Engineer: The target is bacterial 2-amino-4-hydroxy-6-hydroxymethyldihydropteridine diphosphokinase.

Target sequence: MASVYLSLGSNLGDRSRCLRDAIFYLQQHDFNLIKASSVYETEPVGFSPEAGQVPWFLNQVVMGEWDKLPKDVLAITQSIERRLGRERKTESFIGQPTYFSRIIDIDVLMMDHLIFRDESLELPHPRFYARRYDLMPLCEIASEGIHPVFKCSFFELLNRCDALDTVRLYDESSRA

Starting minibinder: DISAALDLHRRAREVRRALEAEGVRDPREKFRRIREALPREFDAVRESLGEEDYEMYLRQLPRYLGLA

Co-folded model of the target and the binder:
Amino acid sequence: MASVYLSLGSNLGDRSRCLRDAIFYLQQHDFNLIKASSVYETEPVGFSPEAGQVPWFLNQVVMGEWDKLPKDVLAITQSIERRLGRERKTESFIGQPTYFSRIIDIDVLMMDHLIFRDESLELPHPRFYARRYDLMPLCEIASEGIHPVFKCSFFELLNRCDALDTVRLYDESSRA
Amino acid sequence: DISAALDLHRRAREVRRALEAEGVRDPREKFRRIREALPREFDAVRESLGEEDYEMYLRQLPRYLGLA
Repeated sequence: MASVYLSLGSNLGDRSRCLRDAIFYLQQHDFNLIKASSVYETEPVGFSPEAGQVPWFLNQVVMGEWDKLPKDVLAITQSIERRLGRERKTESFIGQPTYFSRIIDIDVLMMDHLIFRDESLELPHPRFYARRYDLMPLCEIASEGIHPVFKCSFFELLNRCDALDTVRLYDESSRA
Repeated sequence: DISAALDLHRRAREVRRALEAEGVRDPREKFRRIREALPREFDAVRESLGEEDYEMYLRQLPRYLGLA
């Protein structure tokens, strides 16, 4: 049984529903959800200007216990991403697929304090230490957690983060 | 608390970017030059983490710099 932190992101379709469905499917695979952050609306980062206007993301971090090996966790999160991708695109298959956007993205941020790497998975996730859209929701539920490489708190990571992207609490009531 | 490892990583990124602006492309050469440029910062991380954790940090650092 390991403590597992997952980052969920969606910027296409019914973003809130995609986050909720992702959590539902994780629980179907025996993920014992313990904490879920609020949902944040976040400015897209890392997209080129020629990509046009990229829709803003909804991001959320969850923590739970999972009796799975790292590669099994990755296989499950990837299967959920594929499943939700099919479900949300089924009726739009008559139209064109959206480029540069994700119906759902599930990143494994950490499993306990494991330092692990193979050809497809790296723990801790190599980039979350510098991502406001991961750090803000992570700090909501675990600000005093320790990064196993930097040996500092997630709160310190957030305070030292140079990213300038907007990350704000999402108010679903304002989405009529 | 301020992390010596996080501070070194930030300084190392600055050095990496300066080397790239000079036209240095080889990732191993960039990492070697970073180690040469920041000896006190590496020493501070070793002192802060202890030897075992320092060796683990050094193994991860190139990946966190985009050099591996």

Analyst: Every structure and binding effect discussed here is computed, not measured.

Engineer: What does A5W do in the binder's first helix?

Analyst: It is predicted to diminish binding sharply. The binder's A5 rests against the target's F150, and with tryptophan there the model finds no reliable placement for the binder. The indole is probably too large for a space that suits a methyl group. The starting design remains the baseline.

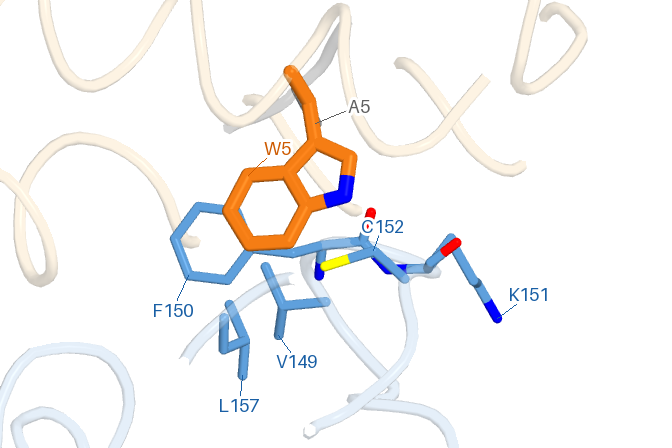
A5W laid onto the earlier pose near target F150, K151 and L157, with the old side chain gray, the new one orange and target residues blue. The close-ups each come from a single predicted structure, whose polar contacts are dashed; the text counts only contacts that most of the models share.

Engineer: And A5Q, at the same position?

Analyst: This is expected to hurt badly too. Alanine's contact with target F150 gives way to an uncertain complex. Glutamine is slimmer than tryptophan and more polar, but both outsize alanine, which suggests room is the limit. A5 stays.

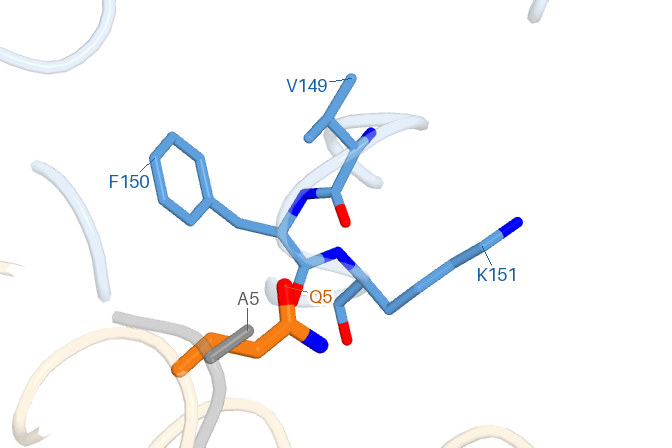
A5Q laid onto the earlier pose beside target V149, F150 and K151.

Engineer: What about D1E together with D53P?

Analyst: The pair is predicted to be highly damaging and is dropped. Binder D1 only grazes target E156, while D53, in the fourth helix, forms a salt bridge with target K151. The variant has no dependable binding arrangement. Proline removes that charge and may distort the helix, though its effect cannot be separated from that of D1E.

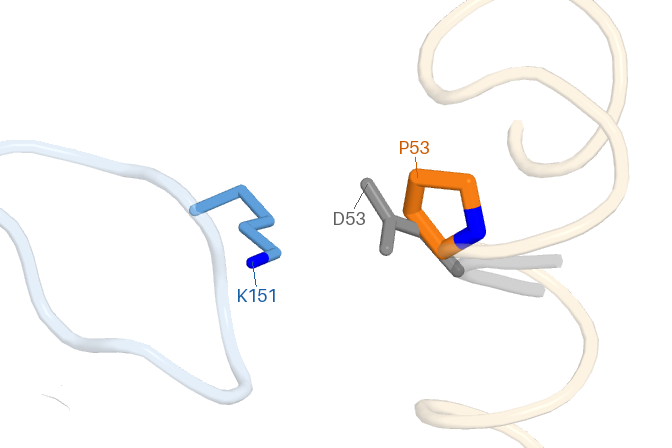
D53P shown with target K151.

Engineer: How does H9A, in the first helix, fare?

Analyst: It is predicted to boost binding and becomes the baseline. The binder's H9 touches target Y129 and F150 and hydrogen-bonds to Y129. Alanine keeps only the F150 contact, but binder L6 now reaches Y129, and binder R13 takes over the hydrogen bonding. Removing the ring may let the helix settle better against these aromatic residues.

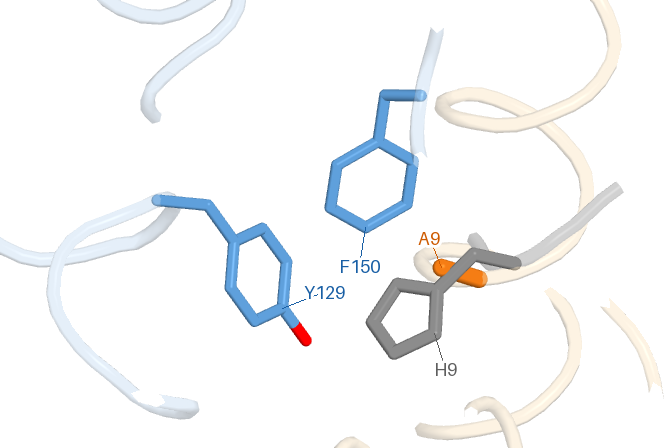
H9A beside target Y129 and F150.

Engineer: What happens with R10N and R13Y along that helix?

Analyst: That design is far less likely to bind, by the model. In the baseline, binder R10 only brushes target R160 and D162, while R13 hydrogen-bonds to target Y129. With both replaced, no convincing complex emerges. Losing R13's bond is a plausible cause, as is losing positive charge near D162, but neither substitution is isolated. Both arginines stay.

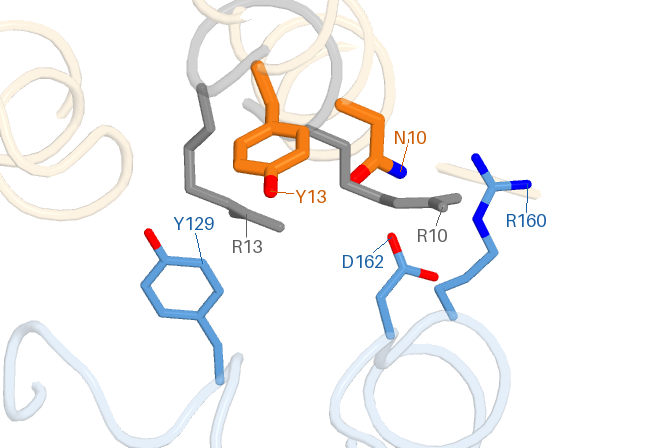
R10N and R13Y with target Y129, R160 and D162.

Engineer: What does the charge reversal R59E do in the fourth helix?

Analyst: It is predicted to be roughly neutral, so the baseline holds. Neither side chain makes a lasting contact with the target. Elsewhere, binder L6 gains a contact with target E156, and binder D53 loses its salt bridge to target K151, hinting that this bridge is not essential.

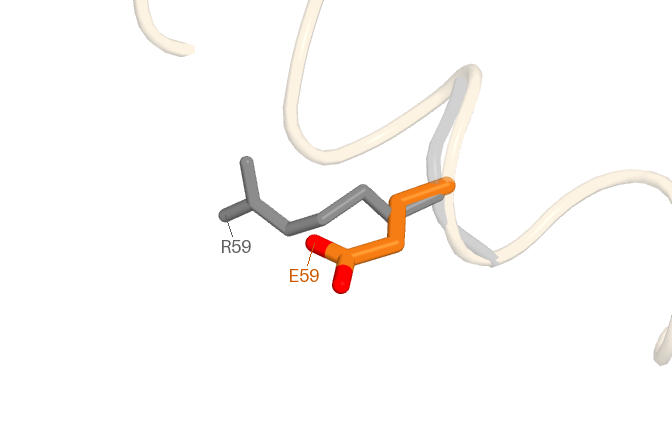
R59E, with no target residue close enough to be drawn.

Engineer: And D7E combined with Y64K?

Analyst: Together they are predicted to be strongly deleterious and are not kept. Binder D7 pairs with target R160. Binder Y64 nestles among target P126, Y129, H147, V149 and F150, with a hydrogen bond from its backbone to Y129. The variant cannot be placed with confidence. I suspect Y64K more, since glutamate preserves D7's charge whereas lysine puts a charge in a largely nonpolar site, but the two are not separated.

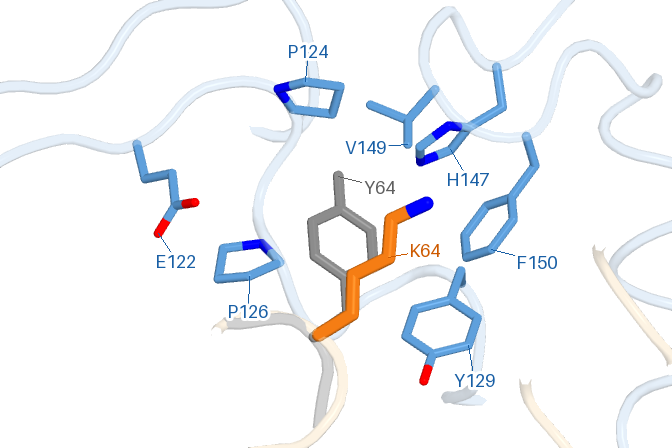
Y64K laid onto the earlier pose among target P126, Y129, H147, V149 and F150.

Engineer: Back at binder position 9, what does A9F do?

Analyst: It is expected to hurt severely. Alanine lies against target F150, while phenylalanine leaves the model without a credible complex. Aromatic neighbors do not guarantee room for another ring. Alanine outperforms both histidine and phenylalanine here, so a small side chain seems to fit best, and A9 stays.

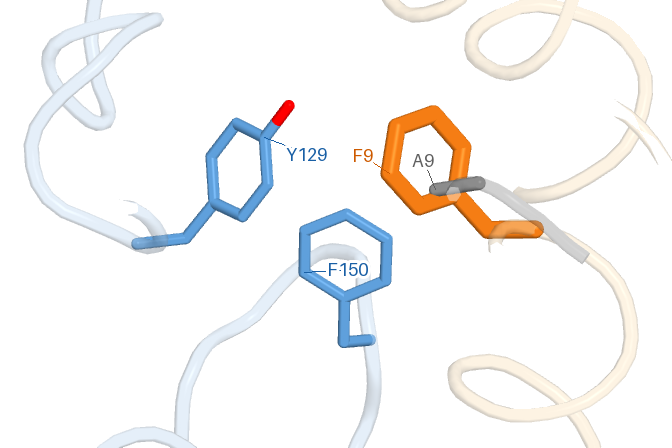
A9F next to target Y129 and F150.

Engineer: How do I2W and Y57E fare together?

Analyst: They are predicted to diminish binding greatly, and the baseline is unchanged. Binder I2, in the N-terminal loop, touches target R160, and Y57, in the fourth helix, lies against target F150. After the substitutions, the binder's position is unresolved. Tryptophan may crowd the edge of the interface, or glutamate may suit F150's nonpolar ring poorly, or both.

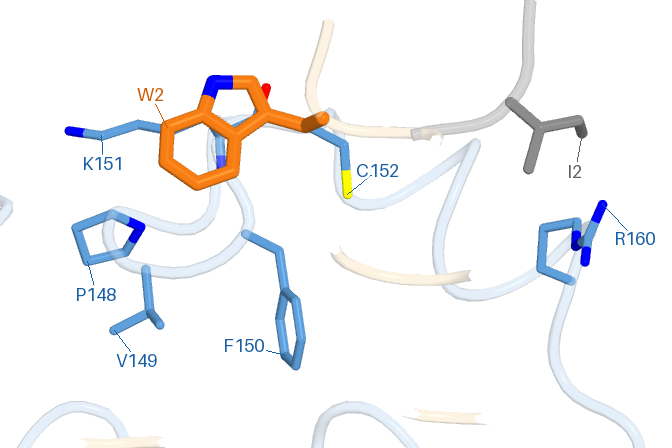
I2W laid onto the earlier pose near target F150, C152 and R160.

Engineer: What about I2P on its own?

Analyst: It is predicted to be advantageous and joins H9A in the baseline. Proline gives up isoleucine's contact with target R160 and makes no steady one of its own. Its binder neighbor S3 leaves target C152 and now touches and hydrogen-bonds to R160. The benefit looks indirect, perhaps because proline's restricted backbone organizes the start of the helix.

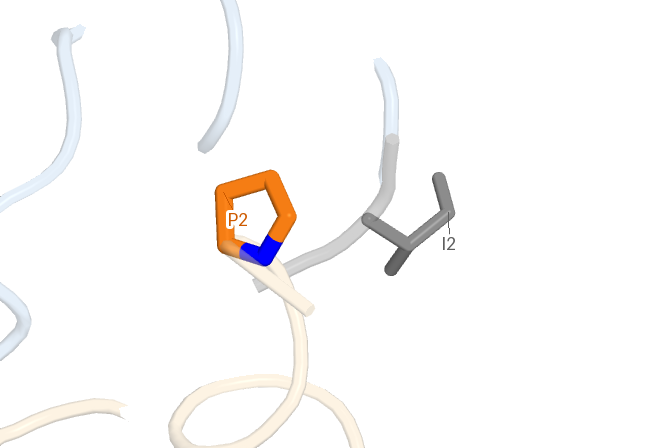
I2P with the old binder laid onto the new pose and no target residue close enough to be drawn.

Engineer: What comes of L6V with Y57F?

Analyst: This design is predicted to boost binding substantially, and both substitutions enter the baseline. At binder position 6, valine keeps leucine's contacts with target F150, L157 and R160 but releases Y129, against which binder R13 now rests. At position 57, phenylalanine retains target F150 and adds V149. A shorter side chain and a ring without its hydroxyl may fit this hydrophobic patch more snugly, though neither can be credited alone.

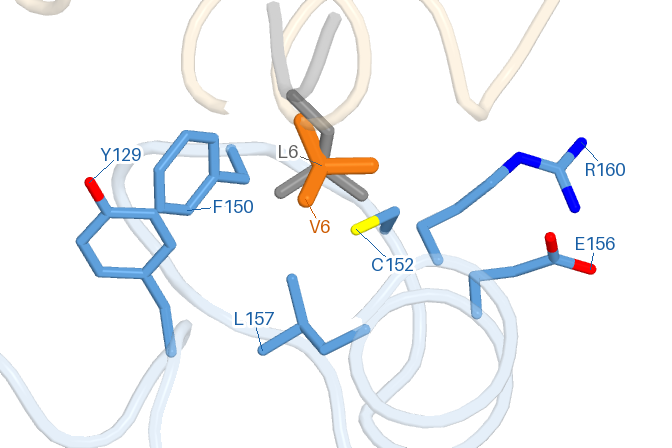
L6V with target Y129, F150, L157 and R160.

Engineer: And R17G, further along the first helix?

Analyst: It is predicted to be tolerated, with no clear gain, so R17 stays. The binder's arginine forms a salt bridge with target D162, and glycine has no stable target contact. The bridge may be worth little because binder R10 and R13 also lie near that aspartate.

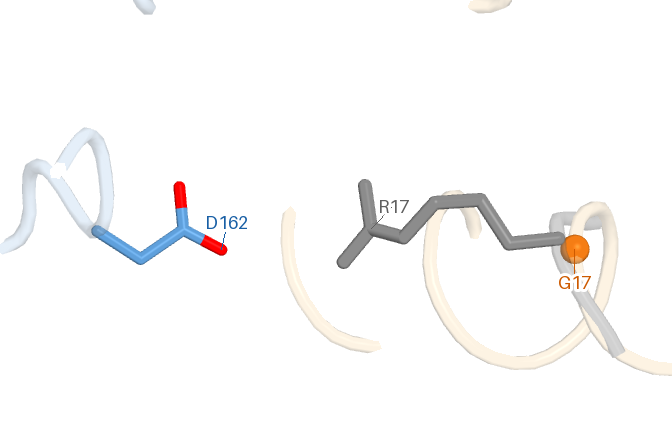
R17G with target D162.

Engineer: What if P2I and V6L restore those two starting residues?

Analyst: The result is much less likely to bind, by the model, and is set aside. Binder position 2 makes only glancing contacts either way, and leucine touches the same target residues as valine: F150, L157 and R160. But binder S3 trades its hydrogen bond to R160 for one to F150's backbone, binder A9 and R13 no longer nestle against target Y129, and binder R10 comes near the like-charged R160. The helix appears to sit differently. F57 is still present, so it cannot sustain the predicted gains without P2, V6 or both.

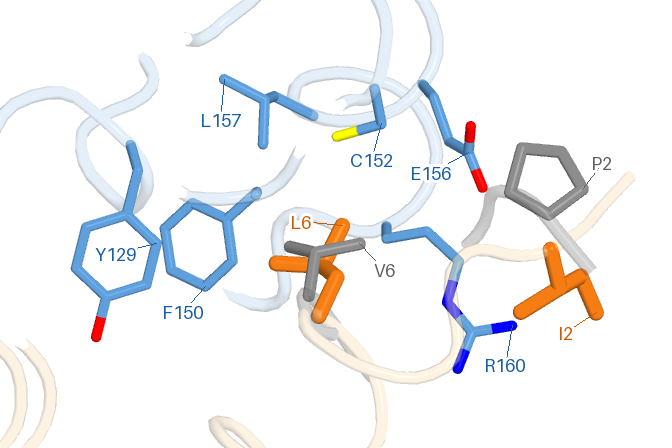
P2I and V6L with target Y129, F150, L157 and R160.

Engineer: What does Y64I do in the fourth helix?

Analyst: It is predicted to be deleterious, so the binder keeps Y64. Isoleucine still touches target Y129 and F150 but loses tyrosine's contacts with P126, H147 and V149, along with the backbone hydrogen bond to Y129. Binder F57 also loses V149, while P2 gains target E156. Hydrophobicity alone seems insufficient here, and the site probably needs the reach of a broad ring.

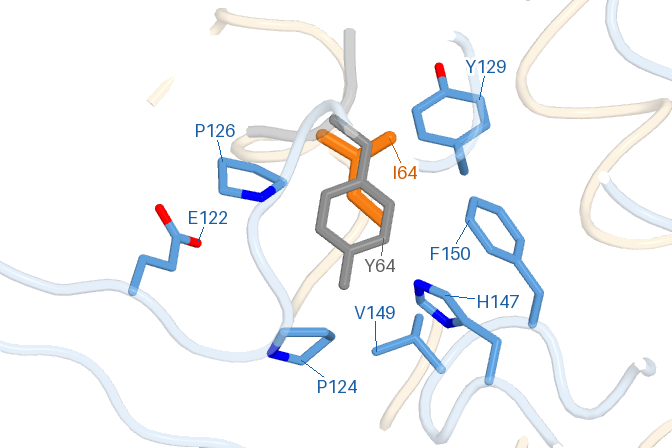
Y64I among target P126, Y129, H147, V149 and F150.

Engineer: How about L49F, in the third helix?

Analyst: It is expected neither to help nor to hurt, and L49 stays. Both side chains lie against target K151. Binder Y64 gains a hydrogen bond to the backbone of target P124, but binder V6 loses target F150, and binder M56 loses target I115 and V149. Those shifts may offset one another.

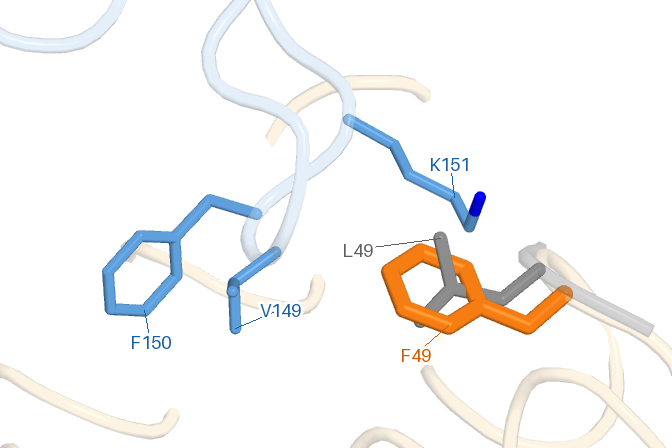
L49F near target V149, F150 and K151.

Engineer: And S3H, at the start of the first helix?

Analyst: The substitution is predicted to be about neutral, leaving the baseline as it is. Histidine touches and hydrogen-bonds to target R160 just as serine does. This binder position seems to accept polar side chains of different sizes that can partner the arginine.

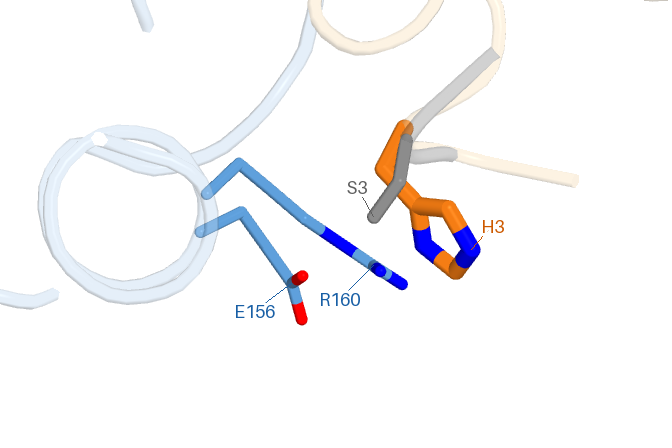
S3H beside target E156 and R160.

Engineer: What does R63F do in the fourth helix?

Analyst: It is expected to hurt and is not carried forward. Binder R63 sits near the like-charged target R117 but also forms a salt bridge with target E122. Phenylalanine keeps the R117 contact and loses E122. Binder Q60 gains a hydrogen bond to R117 and V6 reaches target Y129, yet binder R13 and Y64 each lose an interaction with Y129, and F57 loses target V149. Those losses apparently outweigh any relief from charge repulsion.

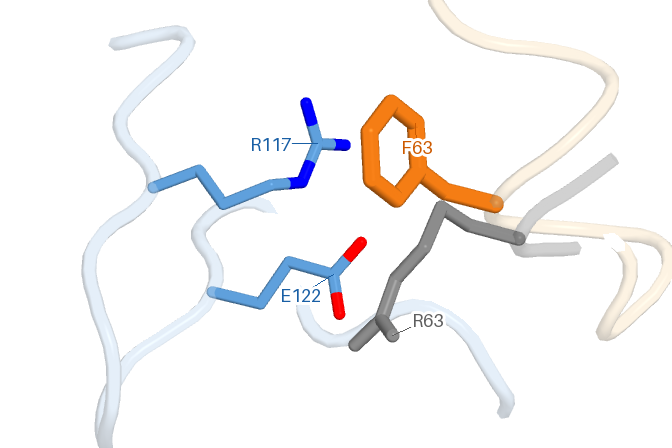
R63F with target R117 and E122.

Engineer: Which design is best overall?

Analyst: The one carrying I2P, L6V, H9A and Y57F. It is far more likely to bind than the starting design, by the model, and its interface is predicted with confidence.

Final sequence: DPSAAVDLARRAREVRRALEAEGVRDPREKFRRIREALPREFDAVRESLGEEDYEMFLRQLPRYLGLA

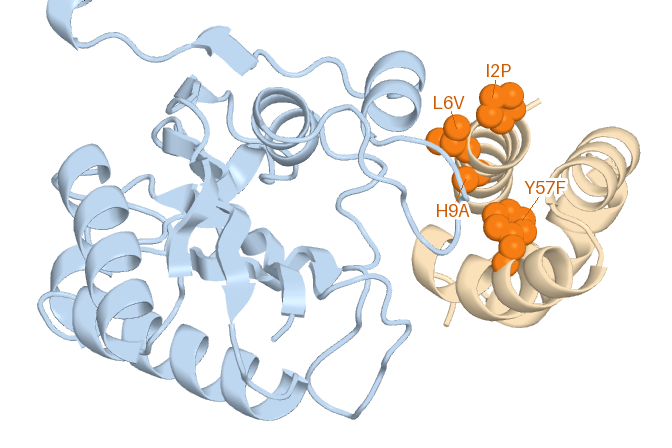
The whole final complex, with the target pale blue, the binder pale orange and the side chains that differ from the start as orange spheres.

Engineer: What does this target want from a binder?

Analyst: The predictions favor a close, nonpolar fit around target F150 and its neighbors Y129, V149 and L157. The binder's first helix does best with small side chains there: alanine at 5 and 9 and, in the combinations tried, valine at 6, with proline at 2 just ahead of the helix. The fourth helix supplies the rings, with F57 against V149 and F150, and Y64 reaching across to P126, Y129 and H147.

Around that core, they favor polar partners: binder S3 or H3 and D7 for target R160, binder R13 for target Y129 and D162, and binder R63 for target E122. The support for D7 and R13 is less direct, since each changes only alongside another substitution. Binder positions 17, 49 and 59 tolerate the replacements tried.

The predictions argue against larger side chains at binder positions 5 and 9, and against giving up the ring at 64 or the charge at 63. Paired substitutions also suggest avoiding proline at 53 and charged residues at 57 and 64.